# A nanobody on the strand and helices of a streptococcal toxin

Our starting design is a nanobody modelled against the N-terminal strand and neighbouring helices of a Streptococcus protein, the toxin to DNA-damage-inducible protein J. Every structure here is computed, as is every verdict on whether binding rises, falls or holds.

The target: MAYKIVITPEAEEDLDQIYSYISQHFLSVQAADGTLANIKKTIVKLLEIPDLGIDVSNRLGRVFSESHRLRMILAGNYLVFYIVDQSSIVILRVLYQKRNWIELFKK

The starting nanobody: QVQLQESGGGLVQPGGSLRLSCAASGTIISINAMGWYRQAPGKERELVASIYRRGITLYAESVEGRFTISRDNVKNTLYLQMNSLKPEDTAMYYCRDIDSDSWGQGTQVTVSS

Co-folded model of the target and the binder:
């Protein structure tokens, strides 16, 4: 059974905001393109190794069930948060690594 | 249930181009995430490219820069423009609706001199 990548509406918005931030604040489309390309390559690696990311479920007080452990993988200055549901790799959020992401996921 | 029909495969020389199409029909629930997969003889089916609601695209490393996924939301049709084709690209190509996990029947692409 072939794995698939599902990107949530929230994660798509995160990617748009990252692109806009970089292109506007560093005045470089090339830097924004490069950052997005690196994040995308990291996401695609999950098709080969779905459990590559670090399991961070315990830090959130079980926001998700035991069968849907929250995982996190670093892509440059960004963290990709995802779960694996059977053959689906569900990208939940893409956040700047120094952001207080624990507070975002507790809700 | 979404029904998917691929077309546009064929025999092409190395360095050539092909454009694959996938027409979606039937009960359309929310066709915003779609992808192309391929399966070469003796290999597992693998992602080639996918496209998402806001236009985010993902590509397998082996096709990055050579293939372009796109879609026409008016015609409910997914496309794969395949340029600079290599013998390694020889495979059966499948369209997949990611949301419903529906597959087309496949279209054969053969790259051979």
């Amino acid at each position: 059974m072939a794995y698939k990548i599902v990107i949530t509406p929230e994660a798509e918005e995160d990617l748009d905001q990252i692109y806009s931030y970089i292109s506007q604040h560093f005045l470089s489309v090339q830097a924004a393109d490069g950052t997005l390309a690196n994040i995308k390559k990291t996401i695609v690696k999950l098709l080969e190794i779905p459990d590559l990311g670090i399991d961070v479920s315990n830090r959130l007080g079980r926001v998700f069930s035991e069968s849907h452990r929250l995982r996190m993988i670093l892509a440059g200055n960004y963290l990709v948060f995802y779960i694996v549901d059977q053959s689906s790799i569900v990208i939940l959020r893409v956040l700047y690594q120094k952001r207080n992401w624990i507070e975002l996921f507790k809700k | 249930q979404v029904q998917l029909q691929e077309s546009g495969g064929g025999l092409v020389q190395p360095g050539g181009s092909l454009r694959l199409s996938c027409a979606a029909s039937g009960t359309i629930i929310s066709i915003n995430a779609m992808g192309w997969y391929r399966q070469a003889p003796g290999k597992e089916r693998e992602l080639v490219a996918s496209i998402y609601r806001r236009g985010i695209t993902l590509y397998a490393e082996s096709v990055e820069g050579r293939f372009t996924i796109s879609r026409d939301n008016v015609k409910n049709t997914l496309y794969l423009q395949m340029n600079s084709l290599k013998p390694e690209d020889t495979a059966m190509y499948y369209c997949r609706d990611i949301d419903s996990d529906s597959w087309g029947q496949g279209t054969q692409v053969t790259v051979s001199s």

We number sequentially along each chain, without an antibody scheme. The binder's framework and CDR3 meet target Ala2, Tyr3 and Lys4. Its CDR2 lies against target Ile5 and Ile7 in the strand, and reaches helical residues including Glu12, Asp16, Lys40 and Val44. Each design is compared with its parent, the best so far, and every substitution is in the binder.

## CDR1 and the strand contacts

We begin with Ile29 to Val and Ser30 to Gly. In this model, they appear to leave the binder far worse at binding. Neither original CDR1 residue holds a steady contact with the target, so the contacts cannot tell us why the variant has no reliable placement.

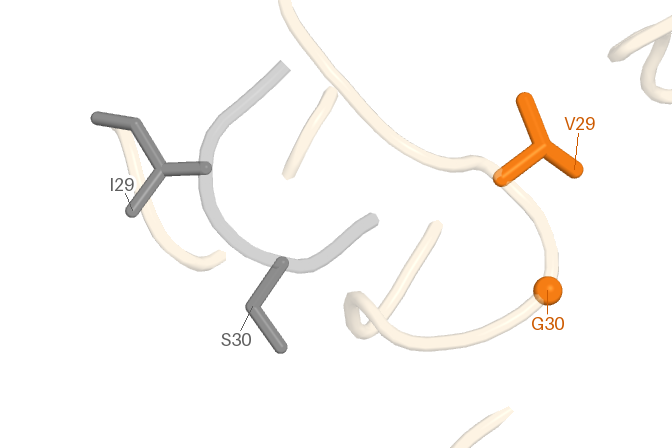
Ile29 to Val and Ser30 to Gly on the parent's pose, with old side chains gray and new ones orange; target residues, blue in these close-ups, are too distant to appear. Dashes in these pictures mark polar contacts in a single prediction; a bond that most other predictions lack is treated as absent in the text.

Next come Tyr52 to Trp, Arg54 to His and Arg96 to Lys. Predicted affinity declines steeply. In the parent, Tyr52 packs against target Ile5 and Ile7 and hydrogen-bonds to the Ile5 backbone. Arg54 forms salt bridges with target Glu13 and Asp16, and Arg96 bonds to the target's Ala2 backbone. A bulkier ring, a lost charge or a shorter reach could each explain the uncertain pose.

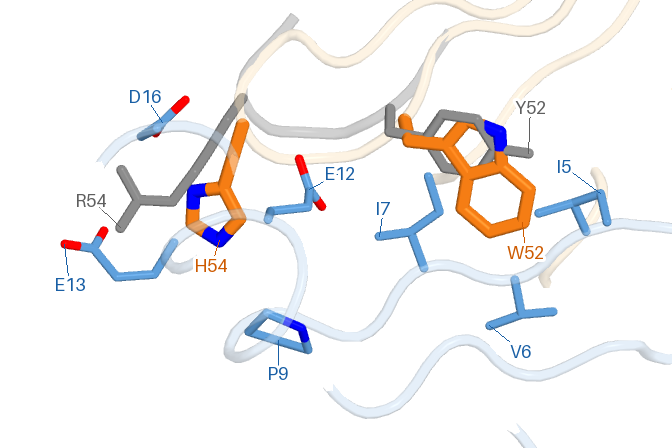
Tyr52 to Trp and Arg54 to His on the parent's pose, near target Ile5, Ile7, Glu13 and Asp16.

Given Tyr52 to Phe, Leu58 to Ile and Ile98 to Val, the variant is expected to fall far short of the parent. Phe lacks the tyrosine hydroxyl, Ile reshapes a side chain resting on target Ile5, Lys40 and Val44, and Val shortens one resting on target Lys4. No trustworthy complex emerges, suggesting that shape matters even among similar residues.

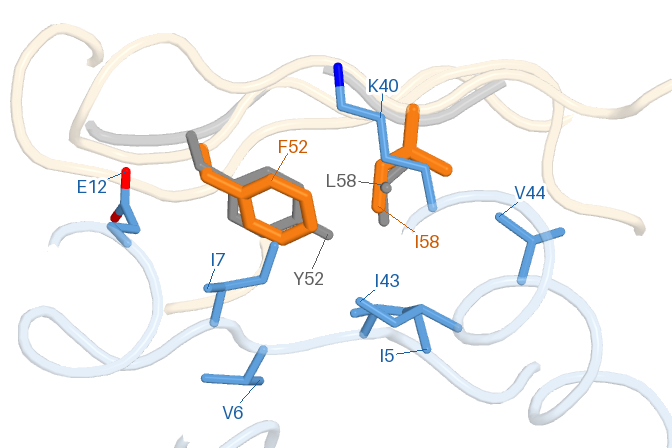
Leu58 to Ile and Tyr52 to Phe on the parent's pose, near target Ile5, Ile7, Lys40 and Val44.

Now take Ile28 to Thr, Ser30 to Gly and Asn32 to Thr. We compute tighter binding, and this becomes the parent. None of these positions touches the target steadily, before or after, so any effect is presumably indirect, perhaps through the shape of CDR1. Gly30 also appeared in our first design, so it is evidently tolerable in some company.

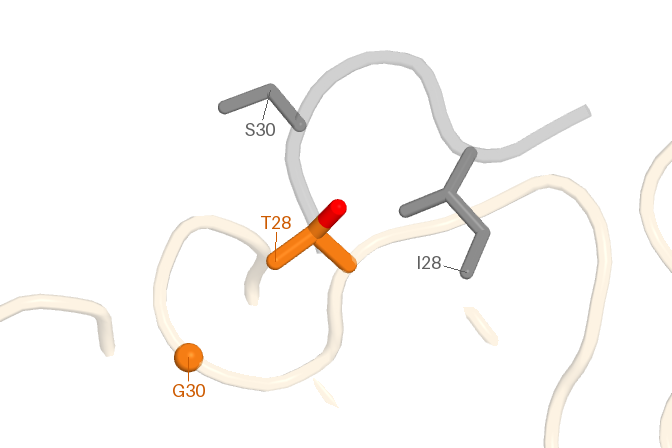
Ile28 to Thr and Ser30 to Gly, with the old binder laid onto the new pose and no target residue in range.

Against this parent, Tyr52 to Phe with Thr57 to Ala likely loses heavily on binding. The pose is again unresolved. Thr57 bonds to target Lys40 through its backbone, which alanine could in principle still do. That points suspicion at the missing Tyr52 hydroxyl, without isolating it.

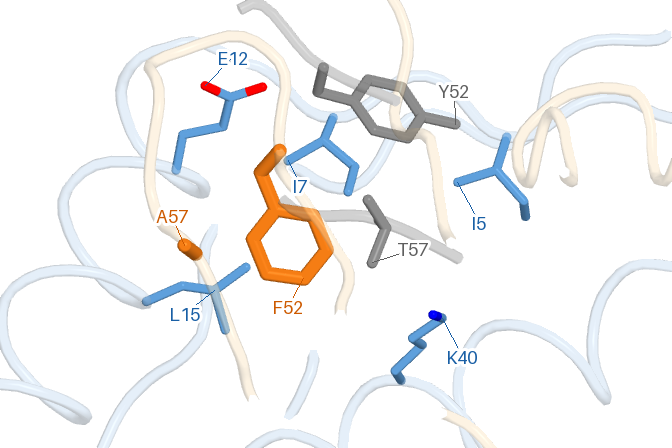
Tyr52 to Phe and Thr57 to Ala, near target Ile5, Ile7 and Lys40.

## The margins of the interface

With Tyr59 to Glu and Ser100 to Thr, predicted affinity improves, and we carry both forward. Position 59 only grazes target Val44 as either residue, and position 100 makes no lasting contact. A salt bridge from binder Arg53 to target Glu12 actually disappears, so these contacts do not account for the gain.

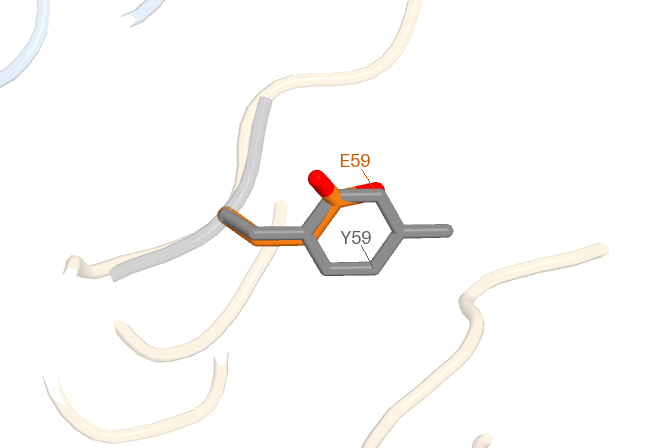
Tyr59 to Glu, with no target residue near enough to draw.

Then we try Ile29 to Val and Glu59 to Tyr. The model makes this a much poorer binder. Position 29 still has no steady partner and position 59 still brushes target Val44, but the pose shifts and binder Tyr37 stops packing against target Ala2. Both designs containing Val29 fare badly, although here the return to Tyr59 may also contribute.

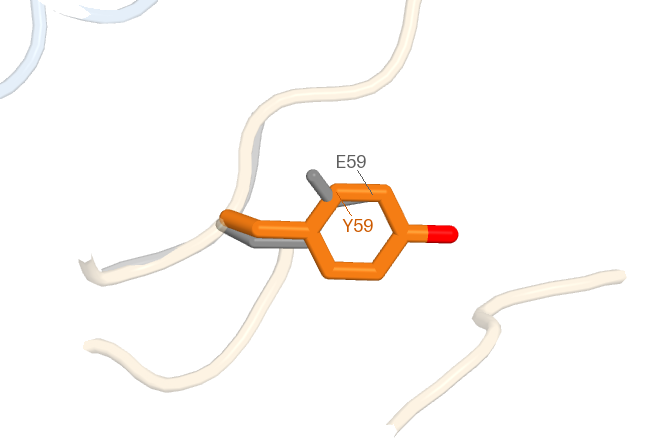
Glu59 to Tyr, with no target residue within drawing distance.

## The acidic helix and the target's N-terminus

For Arg54 to Tyr, Ile98 to Val and Asp101 to Gln, predicted affinity drops sharply. In the current parent, Arg54 pairs with target Asp16, while Asp101 pairs with target Lys4 and Ile98 packs against that same lysine. Neutral replacements cannot form those salt bridges, which may be why the model cannot place the variant with confidence.

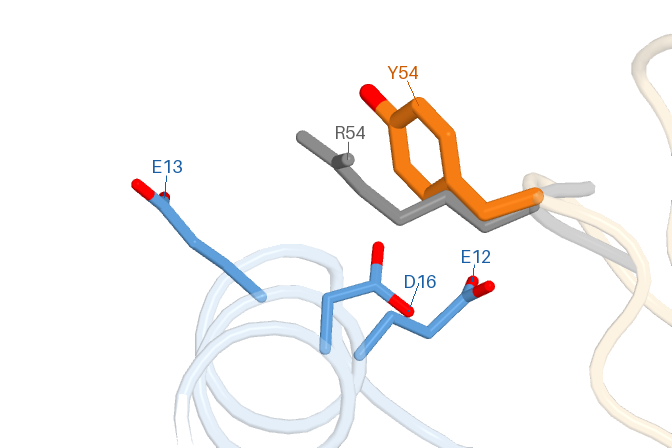
Arg54 to Tyr on the parent's pose, near target Glu12, Glu13 and Asp16.

With Arg54 to Val and Arg96 to His, we expect binding well below the parent's. Val54 keeps the backbone hydrogen bond and packing with target Glu12, but has no charge for Asp16. His96 gives up the bond to target Ala2 and scarcely reaches Lys4.

Elsewhere, binder Glu44 gains a bond to the target's Met1 backbone, and Arg53 engages target Ile7 and Glu12. That apparently cannot compensate, as binder Ile56, Ile98 and Trp103 also lose packing against target Glu12, Lys4 and Ala2, respectively.

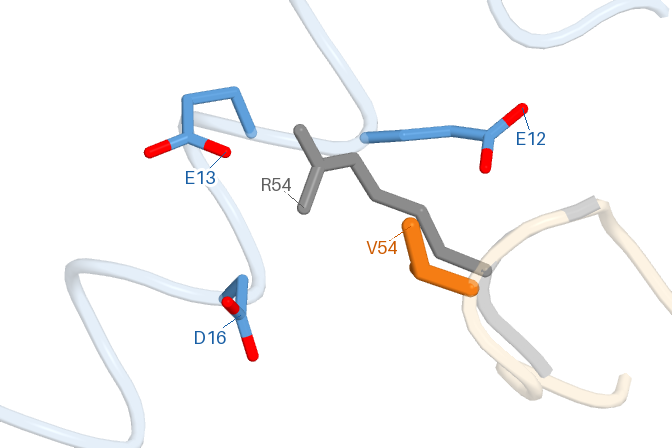
Arg54 to Val, near target Glu12, Glu13 and Asp16.

For Leu58 to Ile and Arg96 to Lys, computed binding is much weaker. Ile58, branching closer to the backbone, keeps target Lys40 but loses Ile5 and Val44. Lys96 still puts a positive charge beside target Lys4, without arginine's packing there or its bond to Ala2. Binder Tyr37 loses its bond to target Tyr3, and Trp103 leaves target Ala2. Arginine seems to offer something here that charge alone cannot.

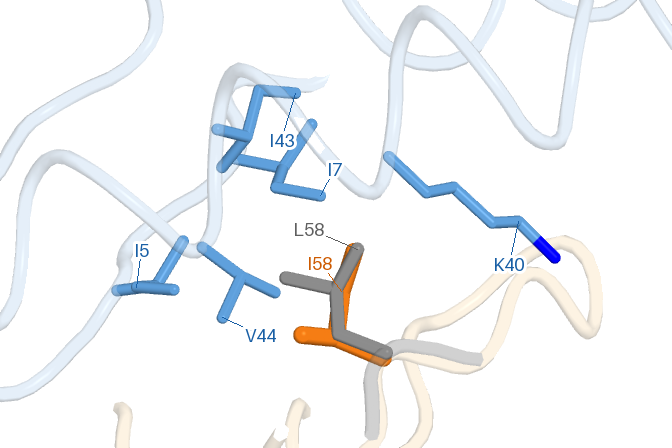
Leu58 to Ile, near target Ile5, Lys40 and Val44.

The combination of Tyr52 to Arg, Arg53 to Phe and Ile98 to His likely loses by a wide margin. We get no dependable pose to inspect. Arg53 only skims target Glu12 in the parent, so likelier causes are the charge introduced beside target Ile5 and Ile7, or the polar ring replacing the packing against target Lys4.

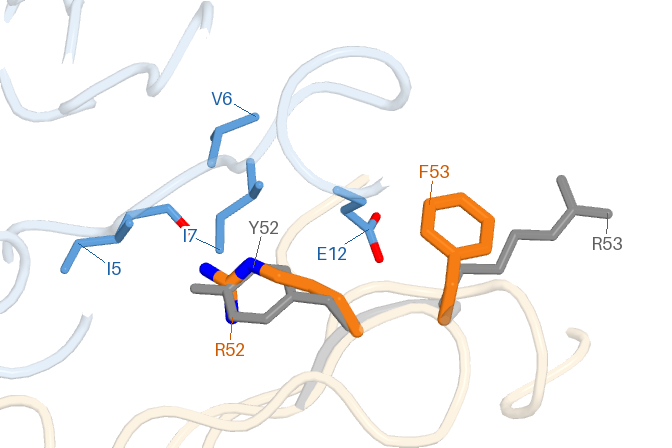
Arg53 to Phe and Tyr52 to Arg on the parent's pose, near target Ile5, Ile7 and Glu12.

With Arg53 to His and Asp101 to Tyr, predicted affinity is badly compromised. His53 gains hydrogen bonds to target Glu12, and binder Leu58 picks up target Ile7. Tyr101, however, trades the salt bridge with target Lys4 for packing. Binder Ile98 loses its packing on that lysine, while Arg96 and Trp103 let go of target Ala2. The losses at the N-terminus seem to outweigh the gains.

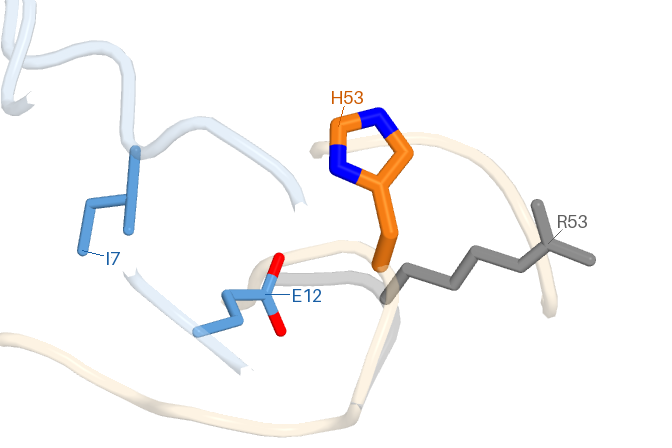
Arg53 to His, near target Ile7 and Glu12.

## CDR2 between strand and helices

In this model, Ile56 to Phe, Thr57 to Pro and Ile98 to Val leave the binder far less able to bind. Its placement is uncertain, so we reason from the parent. A ring may crowd the spot where Ile56 meets target Glu12 and Leu15. Proline constrains a backbone that bonds to target Lys40, and valine offers less surface to target Lys4.

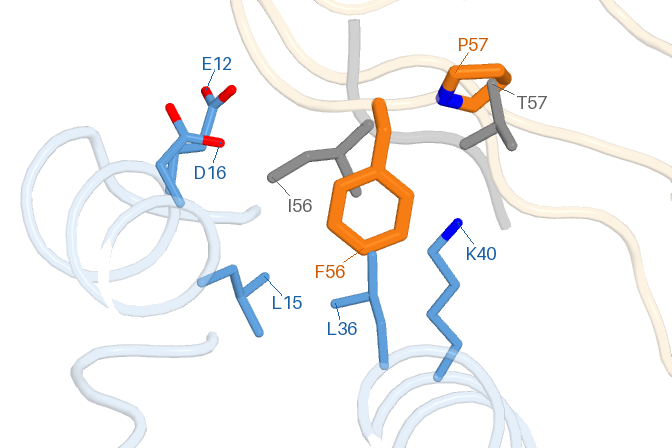
Ile56 to Phe and Thr57 to Pro on the parent's pose, near target Glu12, Leu15 and Lys40.

For Tyr52 to Phe, Leu58 to Phe and Asp101 to Asn, we predict a large decline in affinity. This removes the hydroxyl facing the target strand, adds bulk by target Val44 and neutralizes the partner of target Lys4. Any of these could underlie the lack of a convincing pose.

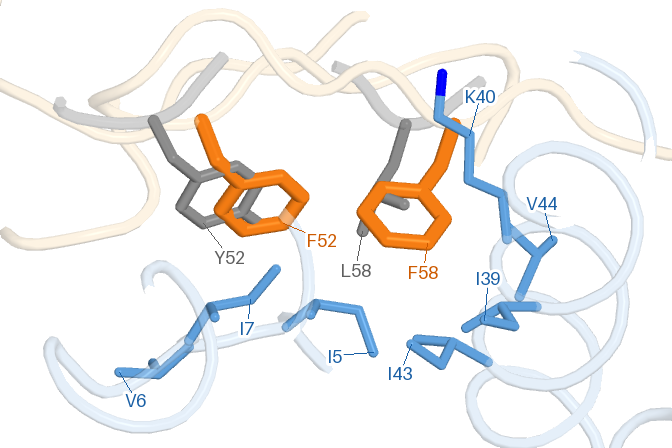
Leu58 to Phe and Tyr52 to Phe, near target Ile5, Ile7, Lys40 and Val44.

Given Tyr52 to Val, Arg54 to Asn and Asp101 to Gln, expected binding falls far behind the parent's. The model settles on no clear arrangement. Valine is probably too short to cover target Ile5 and Ile7, and the amides cannot supply the charges that meet target Asp16 and Lys4.

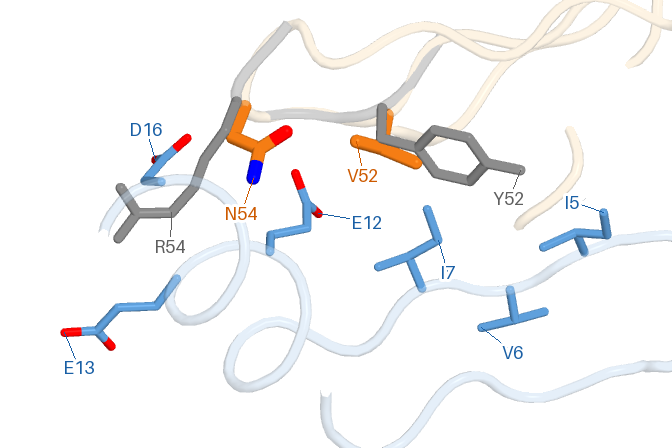
Tyr52 to Val and Arg54 to Asn on the parent's pose, near target Ile5, Ile7 and Asp16.

With Arg54 to Ser and Ile98 to Trp, computed binding is again far weaker, and the docking is doubtful. Serine has neither the length nor the charge to pair with target Asp16, and tryptophan may be too large for isoleucine's place against target Lys4.

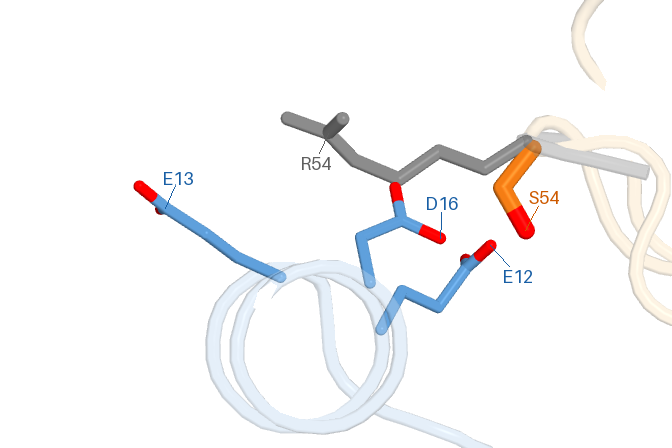
Arg54 to Ser on the parent's pose, near target Glu12, Glu13 and Asp16.

## What this target asks of a binder

The best design carries Ile28 to Thr, Ser30 to Gly, Asn32 to Thr, Tyr59 to Glu and Ser100 to Thr. Its interface is confidently modelled, and its predicted binding is far better than the starting design's.

Its sequence: QVQLQESGGGLVQPGGSLRLSCAASGTTIGITAMGWYRQAPGKERELVASIYRRGITLEAESVEGRFTISRDNVKNTLYLQMNSLKPEDTAMYYCRDIDTDSWGQGTQVTVSS

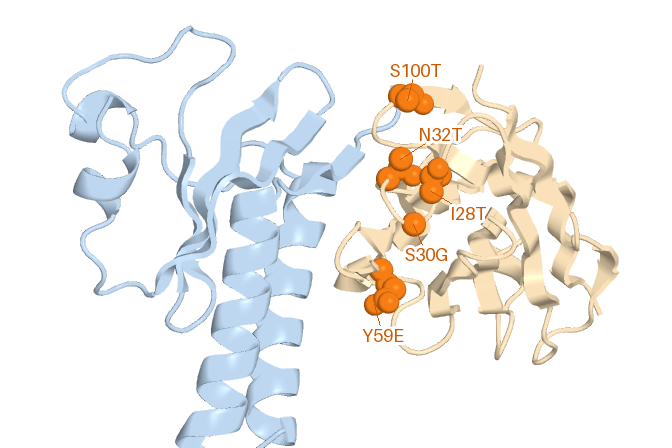
The final complex, with the target pale blue, the binder pale orange and side chains that differ from the start as orange spheres.

Because substitutions always came in groups, our lessons about single positions are inferences. In the binder's CDR2, the predictions favor Tyr52, with a ring for target Ile5 and Ile7 and a hydroxyl for the strand backbone. They favor a long, positive Arg54 facing target Asp16, and aliphatic Ile56 and Leu58 against the helices, with Thr57's backbone bonding to target Lys40.

At the target's N-terminus, they favor binder Arg96 bonding to Ala2, with hydrophobic Ile98 and negative Asp101 meeting Lys4. The framework completes the surface, with Tyr37 and Trp103 on target Ala2 and binder Leu47 on the target's own Leu47.

The predictions argue against removing those charges, resizing the packing residues even conservatively, or putting valine at binder position 29. They favor keeping the central contacts intact and exploring the margins, where the modelled gains arose.